The target is acyl-CoA-binding domain-containing protein 2 from rice (Oryza sativa subsp. japonica). Its site combines a loop with neighboring helical surfaces, and the binder is an antibody Fv.

Target sequence: MGLQEEFEEFAEKAKTLPDTISNEDKLLLYGLYKQATVGPVTTGRPGIFNLKDRYKWDAWKAVEGKSKEEAMADYITKVKQLLEEASASTS

Starting heavy and light chains: VH: EVQLVQSGAEVKKPGASVKVSCKASGYTFTDHDIHWVRQAPGQGLEWIGGIDPDIGLVIYRRKFQGRVTMTADTSTSTVYMELSSLRSEDTAVYYCARMNETRHAYWGQGTLVTVSS VL: DVQVTQSPSSLSASVGDRVTITCRSSQSIADSNGNSYVSWYLHKPGKAPQLLIYEVSKRASGVPDRFSGSGSGTDFTLTISSLQPEDFATYYCMQLFFDSATFGQGTKVEIK

The predicted pose of the binder on its target:
């Protein structure tokens, strides 16, 4: 299975992650996904009256130095880790 | 219709804390920040900070860090601002507001907090 | 902190007058795209502030077109082209910065 195909598989599996995963982890997945699918952020940082969008932007900005391939690999690894942690937490 | 309804006036002694509530209605509570602004007698408006009620992320003006705590309760669509170690200069009308960068802004009616000996 | 100064602090005017209020910051507030986030509010005693202008020059919903905003860099202006009886109030600019929002000290517009 190639990297792109595995990335798409785990992007789909990420939808099954429970709502109880930390907000930091949700934002990291968001940033990696955007870096993997779009590349580096090119928009300006949202203002302070739009905190949710600011945090999303910051998460994407934080990974802008990764190649798309690196972001895909890191995304896959993180989703695998979170799926494993979710299973352990519910048992 | 969008409404922000605040708790009633408070009288506090120096050194105490106050917690002001702001109940939102008429929109999806978790879609918009709530910010707090105050006005002391004879003074202008002063921004205190804000909260994203969905995930509880906050931003505070530096002068209030360490004294202010903002929280949200999504089950009641209510945000709270708590200010501790009150001083006489904290006497003000406190407003909650939905201050998004849009053509609409919504403000609560204001809560008078009086700090006196 | 970035300082925001309004000018004048107060003025006396008559119905029909053109009024200009300025708002100056101690440093540029433009974001990486060159956009500035300046709002203007009207405030009357006993009432909540009312948004007039957002994003420098855009009128809020229901705001008459006699209100206009302009400016760039560190200097921003609210203009009331023909003052009406309901416009006697205190006006505040508010500017967004990286990690804060700051109101000017206010401009009181009084009946002459």
């Amino acid at each position: 299975m190639g990297l792109q195909e595995e990335f798409e598989e785990f992007a789909e599996k990420a939808k099954t992650l429970p709502d109880t995963i930390s907000n930091e982890d949700k934002l990291l997945l968001y940033g990696l996904y955007k870096q993997a699918t779009v590349g580096p952020v090119t928009t300006g940082r949202p203002g302070i009256f739009n905190l949710k969008d600011r945090y999303k932007w910051d998460a994407w900005k934080a990974v802008e130095g990764k190649s798309k391939e690196e972001a895909m690999a890191d995304y896959i690894t993180k989703v695998k880790q979170l799926l494993e942690e979710a299973s352990a937490s519910t048992s | 219709e969008v409404q922000l309804v605040q708790s009633g006036a408070e009288v506090k002694k120096p050194g105490a804390s106050v917690k002001v509530s702001c109940k939102a209605s008429g929109y999806t509570f978790t879609d918009h920040d709530i910010h707090w602004v105050r006005q002391a007698p004879g003074q202008g408006l002063e921004w205190i900070g804000g909260i994203d009620p969905d995930i509880g992320l906050v931003i505070y003006r530096r002068k209030f860090q360490g004294r202010v705590t903002m929280t949200a309760d999504t089950s009641t669509s209510t945000v709270y601002m708590e200010l501790s170690s009150l001083r006489s200069e904290d006497t003000a009308v406190y407003y909650c507001a939905r201050m998004n960068e849009t053509r609409h802004a919504y403000w609560g009616q204001g809560t008078l907090v009086t700090v006196s000996s | 902190d970035v300082q925001v100064t309004q000018s004048p602090s107060s003025l006396s005017a008559s119905v029909g007058d053109r009024v200009t209020i300025t708002c100056r910051s101690s440093q540029s507030i433009a974001d990486s795209n060159g956009n500035s986030y300046v709002s203007w509010y009207l405030h009357k005693p006993g009432k909540a502030p009312q948004l007039l202008i957002y994003e420098v020059s855009k009128r809020a919903s229901g705001v008459p077109d006699r209100f206009s905003g302009s400016g760039s860099g560190t200097d921003f202006t609210l203009t009331i082209s023909s003052l009406q009886p309901e416009d006697f109030a205190t006006y505040y600019c508010m500017q967004l910065f990286f990690d804060s929002a700051t109101f000017g000290q206010g401009t009181k517009v009084e009946i002459k």

Numbering is sequential along each chain. The target loop presents Arg45, Ile48, Phe49 and Asn50, and the helices contribute Asn23, Lys26, Leu27, Leu51, Lys52, Arg54 and Tyr55. All structures and binding effects are computed and would need experimental confirmation. Each round modifies the baseline, meaning the best design so far.

## Round 1: light 98

Relative to the starting design, light Phe98 to Gly is predicted to leave complex formation essentially unaffected. In CDR-L3, the phenylalanine rests against target Arg45 and makes a backbone hydrogen bond to target Arg54, whereas glycine only grazes target Ile48 and Arg54. The ring appears dispensable, and the baseline stays.

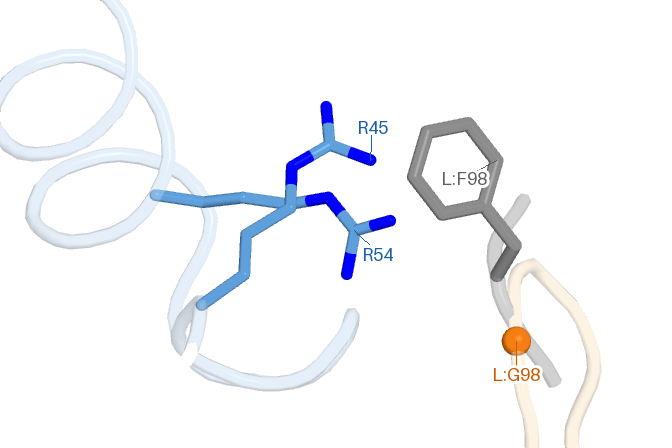
Light Phe98 to Gly near target Arg45 and Arg54, with the old side chain gray, the new residue orange and target residues blue. The close-ups each come from a single predicted structure, whose polar contacts are dashed; a bond that most other predictions lack is treated as absent in the text.

## Round 2: heavy 57, light 32 and 96

Computed affinity following heavy Leu57 to Met, light Ser32 to His and light Leu96 to Phe is about unchanged. Heavy Met57 keeps the contact with target Tyr55, and light His32 remains peripheral. Light Phe96 adds target Gly47 to its contacts with target Ile48 and Phe49. New polar contacts elsewhere accompany some losses, and none of the replacements is kept.

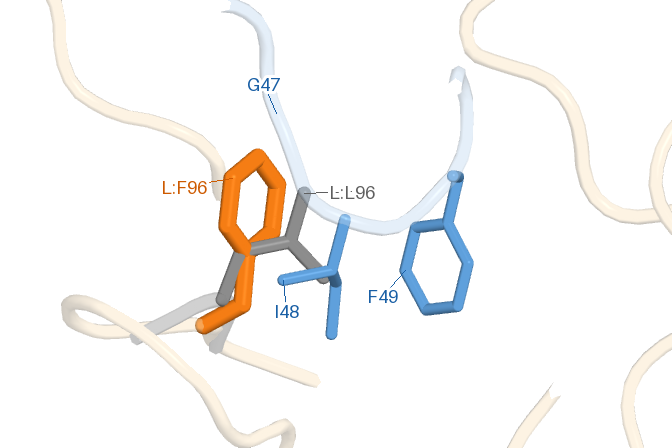
Light Leu96 to Phe beside target Gly47, Ile48 and Phe49.

## Round 3: light 98

With light Phe98 to Ile in place, modelled binding is about the same as for the baseline. Isoleucine retains the backbone hydrogen bond to target Arg54, but target Arg45 loses both this side chain's contact and its salt bridge with light Asp99. Gains at target Phe49 and Thr43 may compensate. The starting design remains the baseline.

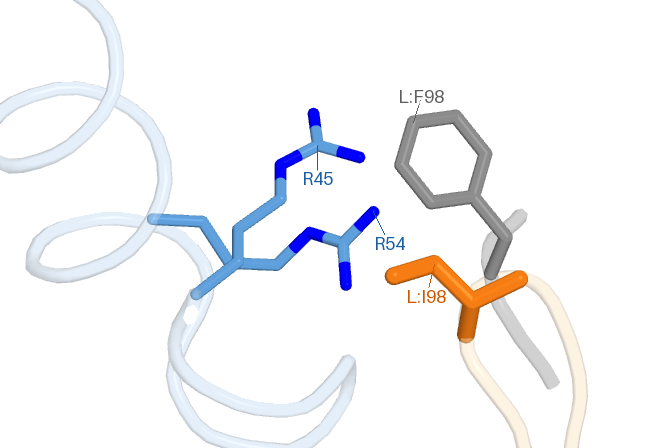
Light Phe98 to Ile with target Arg45 and Arg54.

## Round 4: heavy 55 and 104, light 98

After heavy Ile55 to Glu, heavy His104 to Leu and light Phe98 to Gly, the binder is predicted to hold the target far more tightly than the baseline does. In CDR-H2, heavy Ile55 simply lies against target Asn23. Glutamate makes a backbone hydrogen bond to that residue and pairs its negative charge with target Lys26.

Heavy position 104, in CDR-H3, has no steady target contact before or after, and light Gly98 is neutral when tried alone. The new polar contacts are a plausible explanation, but no single replacement can be credited. All three enter the baseline.

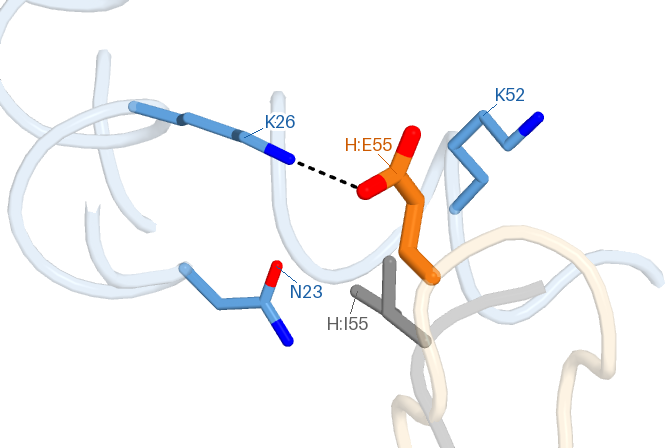
Heavy Ile55 to Glu with target Asn23, Lys26 and Lys52.

## Round 5: heavy 101

The computed verdict on heavy Glu101 to Asp is beneficial. This CDR-H3 side chain keeps its charge and shortens by one methylene group. Both versions only brush target Phe49, so the contacts do not explain the gain. The aspartate is carried forward.

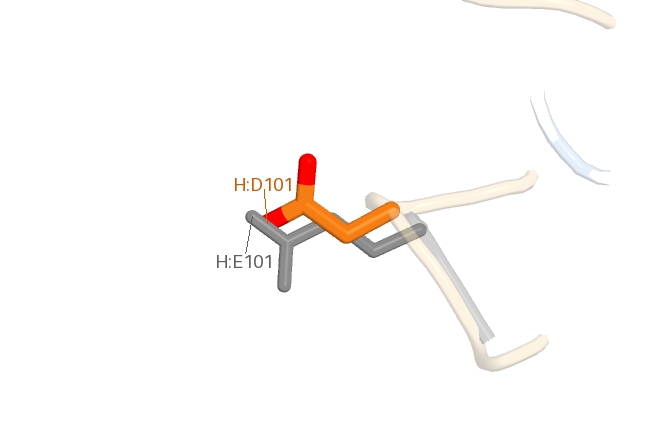
Heavy Glu101 to Asp, with no target residue close enough to be drawn.

## Round 6: heavy 54, 58 and 101

Together, heavy Asp54 to Glu, Val58 to Met and Asp101 to Leu amount to a large loss in predicted binding. Heavy Glu54 keeps the salt bridge to target Lys52, heavy Met58 keeps the backbone hydrogen bond to target Tyr55, and heavy Leu101 still hardly reaches target Phe49. Elsewhere, CDR-H2 gains contacts, but heavy Met99 parts from target Phe49 and light Leu96 from target Ile48. Poorer cover of these hydrophobic residues may matter, although the responsible replacement is unknown. The set is dropped.

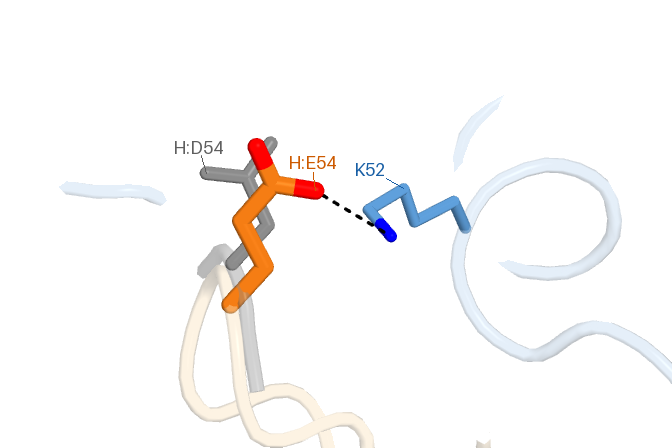
Heavy Asp54 to Glu beside target Lys52.

## Round 7: heavy 33, 54 and 59

Relative to the baseline, heavy Asp33 to Trp, Asp54 to Gln and Ile59 to Tyr are predicted to strongly disfavor complex formation. The original residues respectively hydrogen-bond to the backbone of target Leu51, form a salt bridge with target Lys52, and sit against target Ile48 and Leu51. The variant cannot be placed reliably on the target, so its contacts are unknown. Added bulk and the removal of two negative charges are both possible causes. The baseline stands.

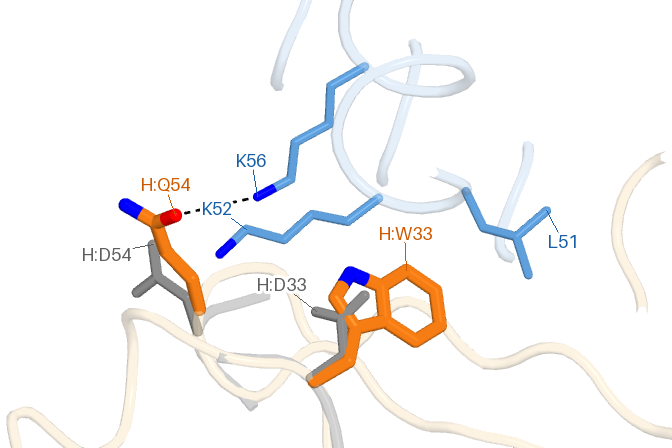
Heavy Asp33 to Trp and Asp54 to Gln near target Leu51, Lys52 and Lys56, with the old binder overlaid on the new pose.

## Round 8: heavy 99

Predicted affinity following heavy Met99 to Ala is higher. This CDR-H3 position touches target Phe49 with either side chain. With alanine, heavy Asp33 also reaches that ring, while heavy Thr102 and light Tyr37 leave it. Heavy Asp33 and His35 gain hydrogen bonds to the target backbone at Asn50 and Ile48, respectively. Removing the long methionine may let the target loop settle more comfortably. Alanine joins the baseline.

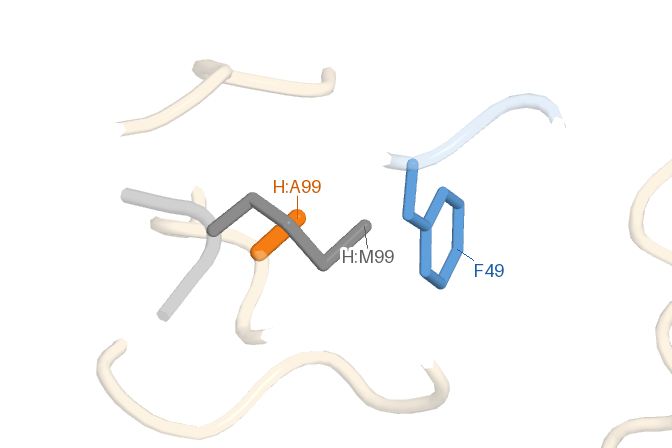
Heavy Met99 to Ala beside target Phe49.

## Round 9: heavy 50

With heavy Gly50 to Tyr in place, binding is expected to be far weaker than for the baseline. The CDR-H2 glycine lies just within reach of target Leu51, and the tyrosine variant yields no dependable binding geometry. There is probably no room for a large ring here, and glycine is retained.

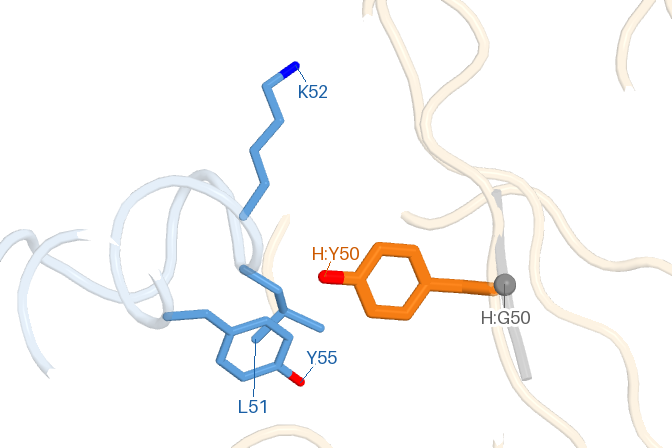
Heavy Gly50 to Tyr near target Leu51, Lys52 and Tyr55, with the old binder overlaid on the new pose.

## Round 10: heavy 99

After heavy Ala99 to Ile, the modelled binder holds the target about as tightly as the baseline does. Isoleucine also contacts target Phe49, although the contacts gained in round 8 disappear. Those contacts alone therefore seem insufficient to explain that improvement, and methionine's length or flexibility may be the liability. Alanine stays.

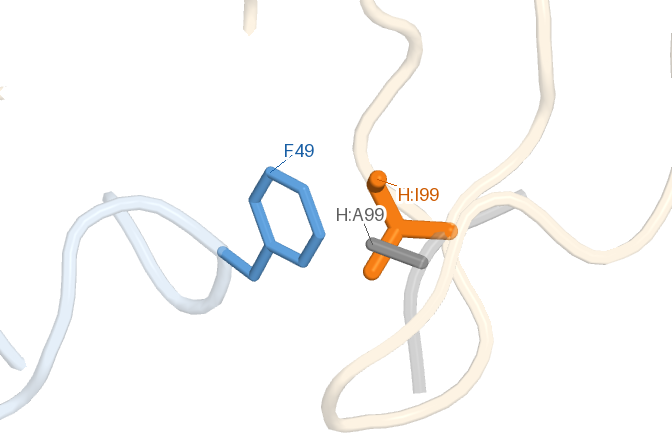
Heavy Ala99 to Ile beside target Phe49.

## Round 11: heavy 55

Heavy Glu55 to Trp is computed to be inconsequential for binding. Tryptophan preserves the backbone hydrogen bond to target Asn23 and trades the salt bridge for broad contact with target Asn23, Lys26, Leu27 and Lys52. Surface contact can apparently substitute for charge pairing here. The baseline keeps glutamate.

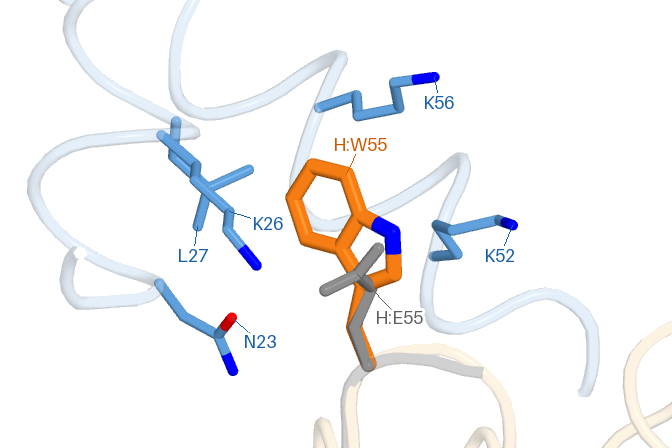
Heavy Glu55 to Trp among target Asn23, Lys26, Leu27, Lys52 and Lys56.

## Round 12: heavy 57

Heavy Leu57 to Gly counts as a loss for predicted binding. The CDR-H2 leucine spans target Asn23 and Tyr55, whereas glycine only skims target Leu51 and Tyr55. The salt bridge from heavy Glu55 to target Lys26 also disappears. Leucine likely fills space and steadies its loop, and it is retained.

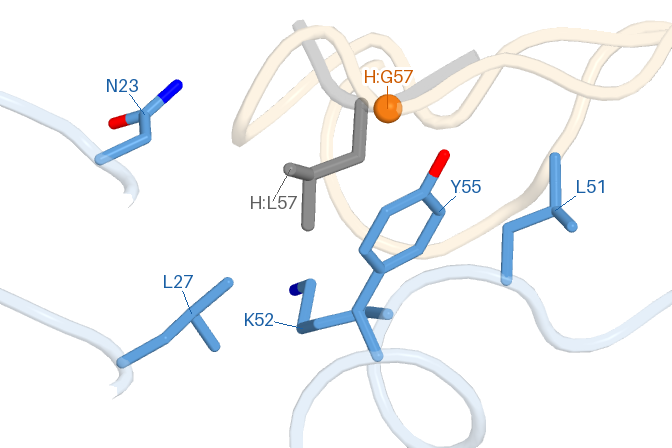
Heavy Leu57 to Gly with target Asn23, Leu51 and Tyr55 among the surrounding residues.

## Round 13: light 96

Relative to the baseline, light Leu96 to Gly leaves predicted complex formation largely unaffected. Close contact with target Ile48 and Phe49 becomes marginal, and heavy Asp33 and light Ala101 also lose touch with target Phe49. The contacts do not explain this tolerance. The baseline is unchanged.

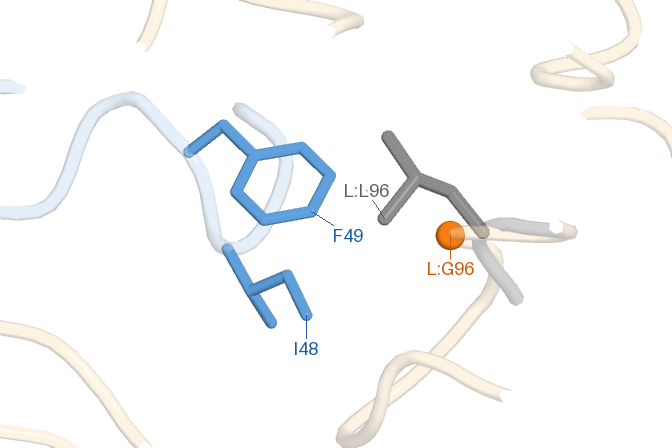
Light Leu96 to Gly beside target Ile48 and Phe49.

## Round 14: heavy 57

Computed affinity following heavy Leu57 to Ala is lower. Alanine still meets target Tyr55 but no longer reaches target Asn23, and the salt bridges to target Lys26 and Arg45 are lost. Taken with the glycine result, this suggests that the position needs a longer side chain. Leucine stays.

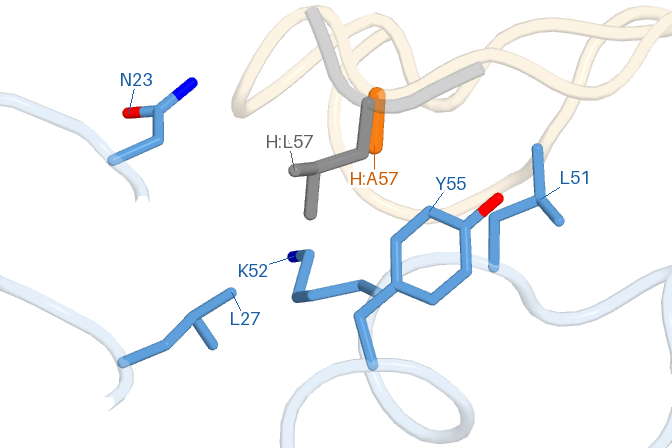
Heavy Leu57 to Ala with target Asn23, Leu27, Leu51, Lys52 and Tyr55.

## Round 15: heavy 33

With heavy Asp33 to Ile in place, predicted binding is far weaker than for the baseline. The CDR-H1 aspartate hydrogen-bonds to the backbone of target Asn50 and Leu51. Isoleucine lies against target Phe49, Asn50 and Leu51 but cannot accept such bonds, which probably leaves backbone amides covered and unpaired. The polar contacts of heavy His35 and Glu55 vanish too. Aspartate is retained.

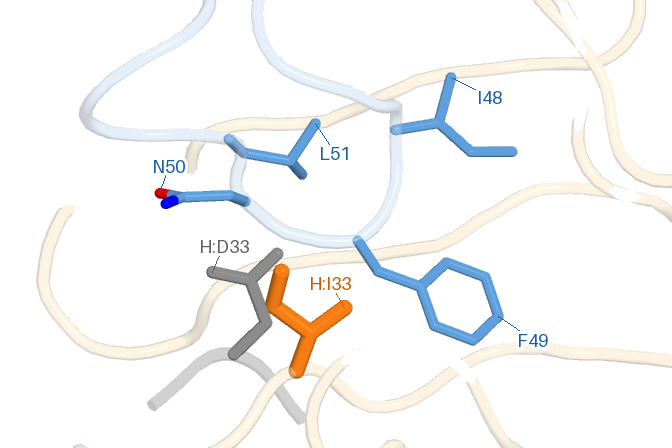
Heavy Asp33 to Ile against target Ile48, Phe49, Asn50 and Leu51.

## Round 16: heavy 52

After heavy Asp52 to Glu, the binder is expected to hold the target about as tightly as the baseline does. The CDR-H2 aspartate touches target Lys52, and the longer glutamate adds a salt bridge to it and a contact with target Leu51. Light Ala101 meanwhile leaves target Phe49. The cost of desolvating the ion pair may offset its benefit, and the replacement is not kept.

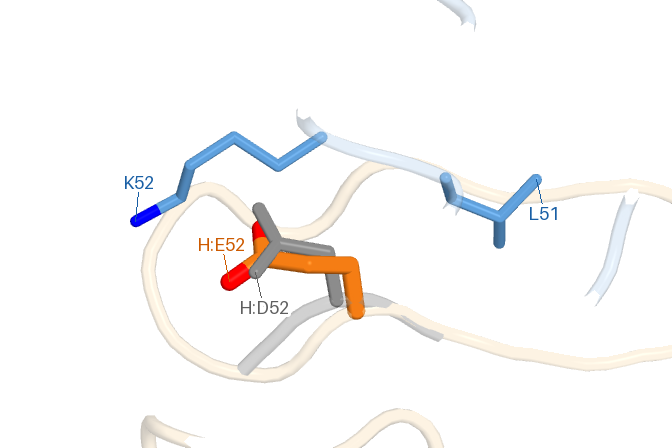
Heavy Asp52 to Glu beside target Leu51 and Lys52.

## Final design and target preferences

The best design is the round 8 variant, predicted to bind far better than the start. It carries heavy Ile55 to Glu, Met99 to Ala, Glu101 to Asp and His104 to Leu, plus light Phe98 to Gly. Its confidently modelled interface includes contacts not evident when those residues first appear: heavy Asp101 hydrogen-bonds to target Asn50, and heavy Leu104 meets target Phe49.

Final sequence: VH: EVQLVQSGAEVKKPGASVKVSCKASGYTFTDHDIHWVRQAPGQGLEWIGGIDPDEGLVIYRRKFQGRVTMTADTSTSTVYMELSSLRSEDTAVYYCARANDTRLAYWGQGTLVTVSS VL: DVQVTQSPSSLSASVGDRVTITCRSSQSIADSNGNSYVSWYLHKPGKAPQLLIYEVSKRASGVPDRFSGSGSGTDFTLTISSLQPEDFATYYCMQLFGDSATFGQGTKVEIK

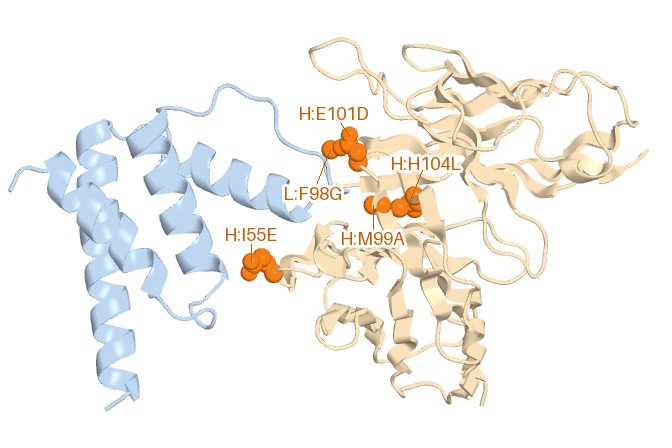
The final complex, with the target pale blue, the binder pale orange and side chains that differ from the start as orange spheres.

The predictions favor a binder that hydrogen-bonds to the target backbone through heavy Asp33 and His35 while surrounding target Ile48, Phe49 and Leu51 with nonpolar residues, including heavy Trp47, Ile59 and Leu104. They prefer alanine or isoleucine to methionine at heavy 99, aspartate to glutamate at heavy 101, and a leucine-sized side chain at heavy 57 against target Tyr55.

Acidic residues complement the basic rim: heavy Asp54 pairs with target Lys52, heavy Glu55 with target Lys26, and light Asp99 with target Arg45 and Arg54. Tryptophan serves about equally at heavy 55, and light positions 96 and 98 are permissive. The predictions argue against a hydrophobic residue at heavy 33, a bulky ring at heavy 50, truncation at heavy 57, and the combined replacements of rounds 6 and 7.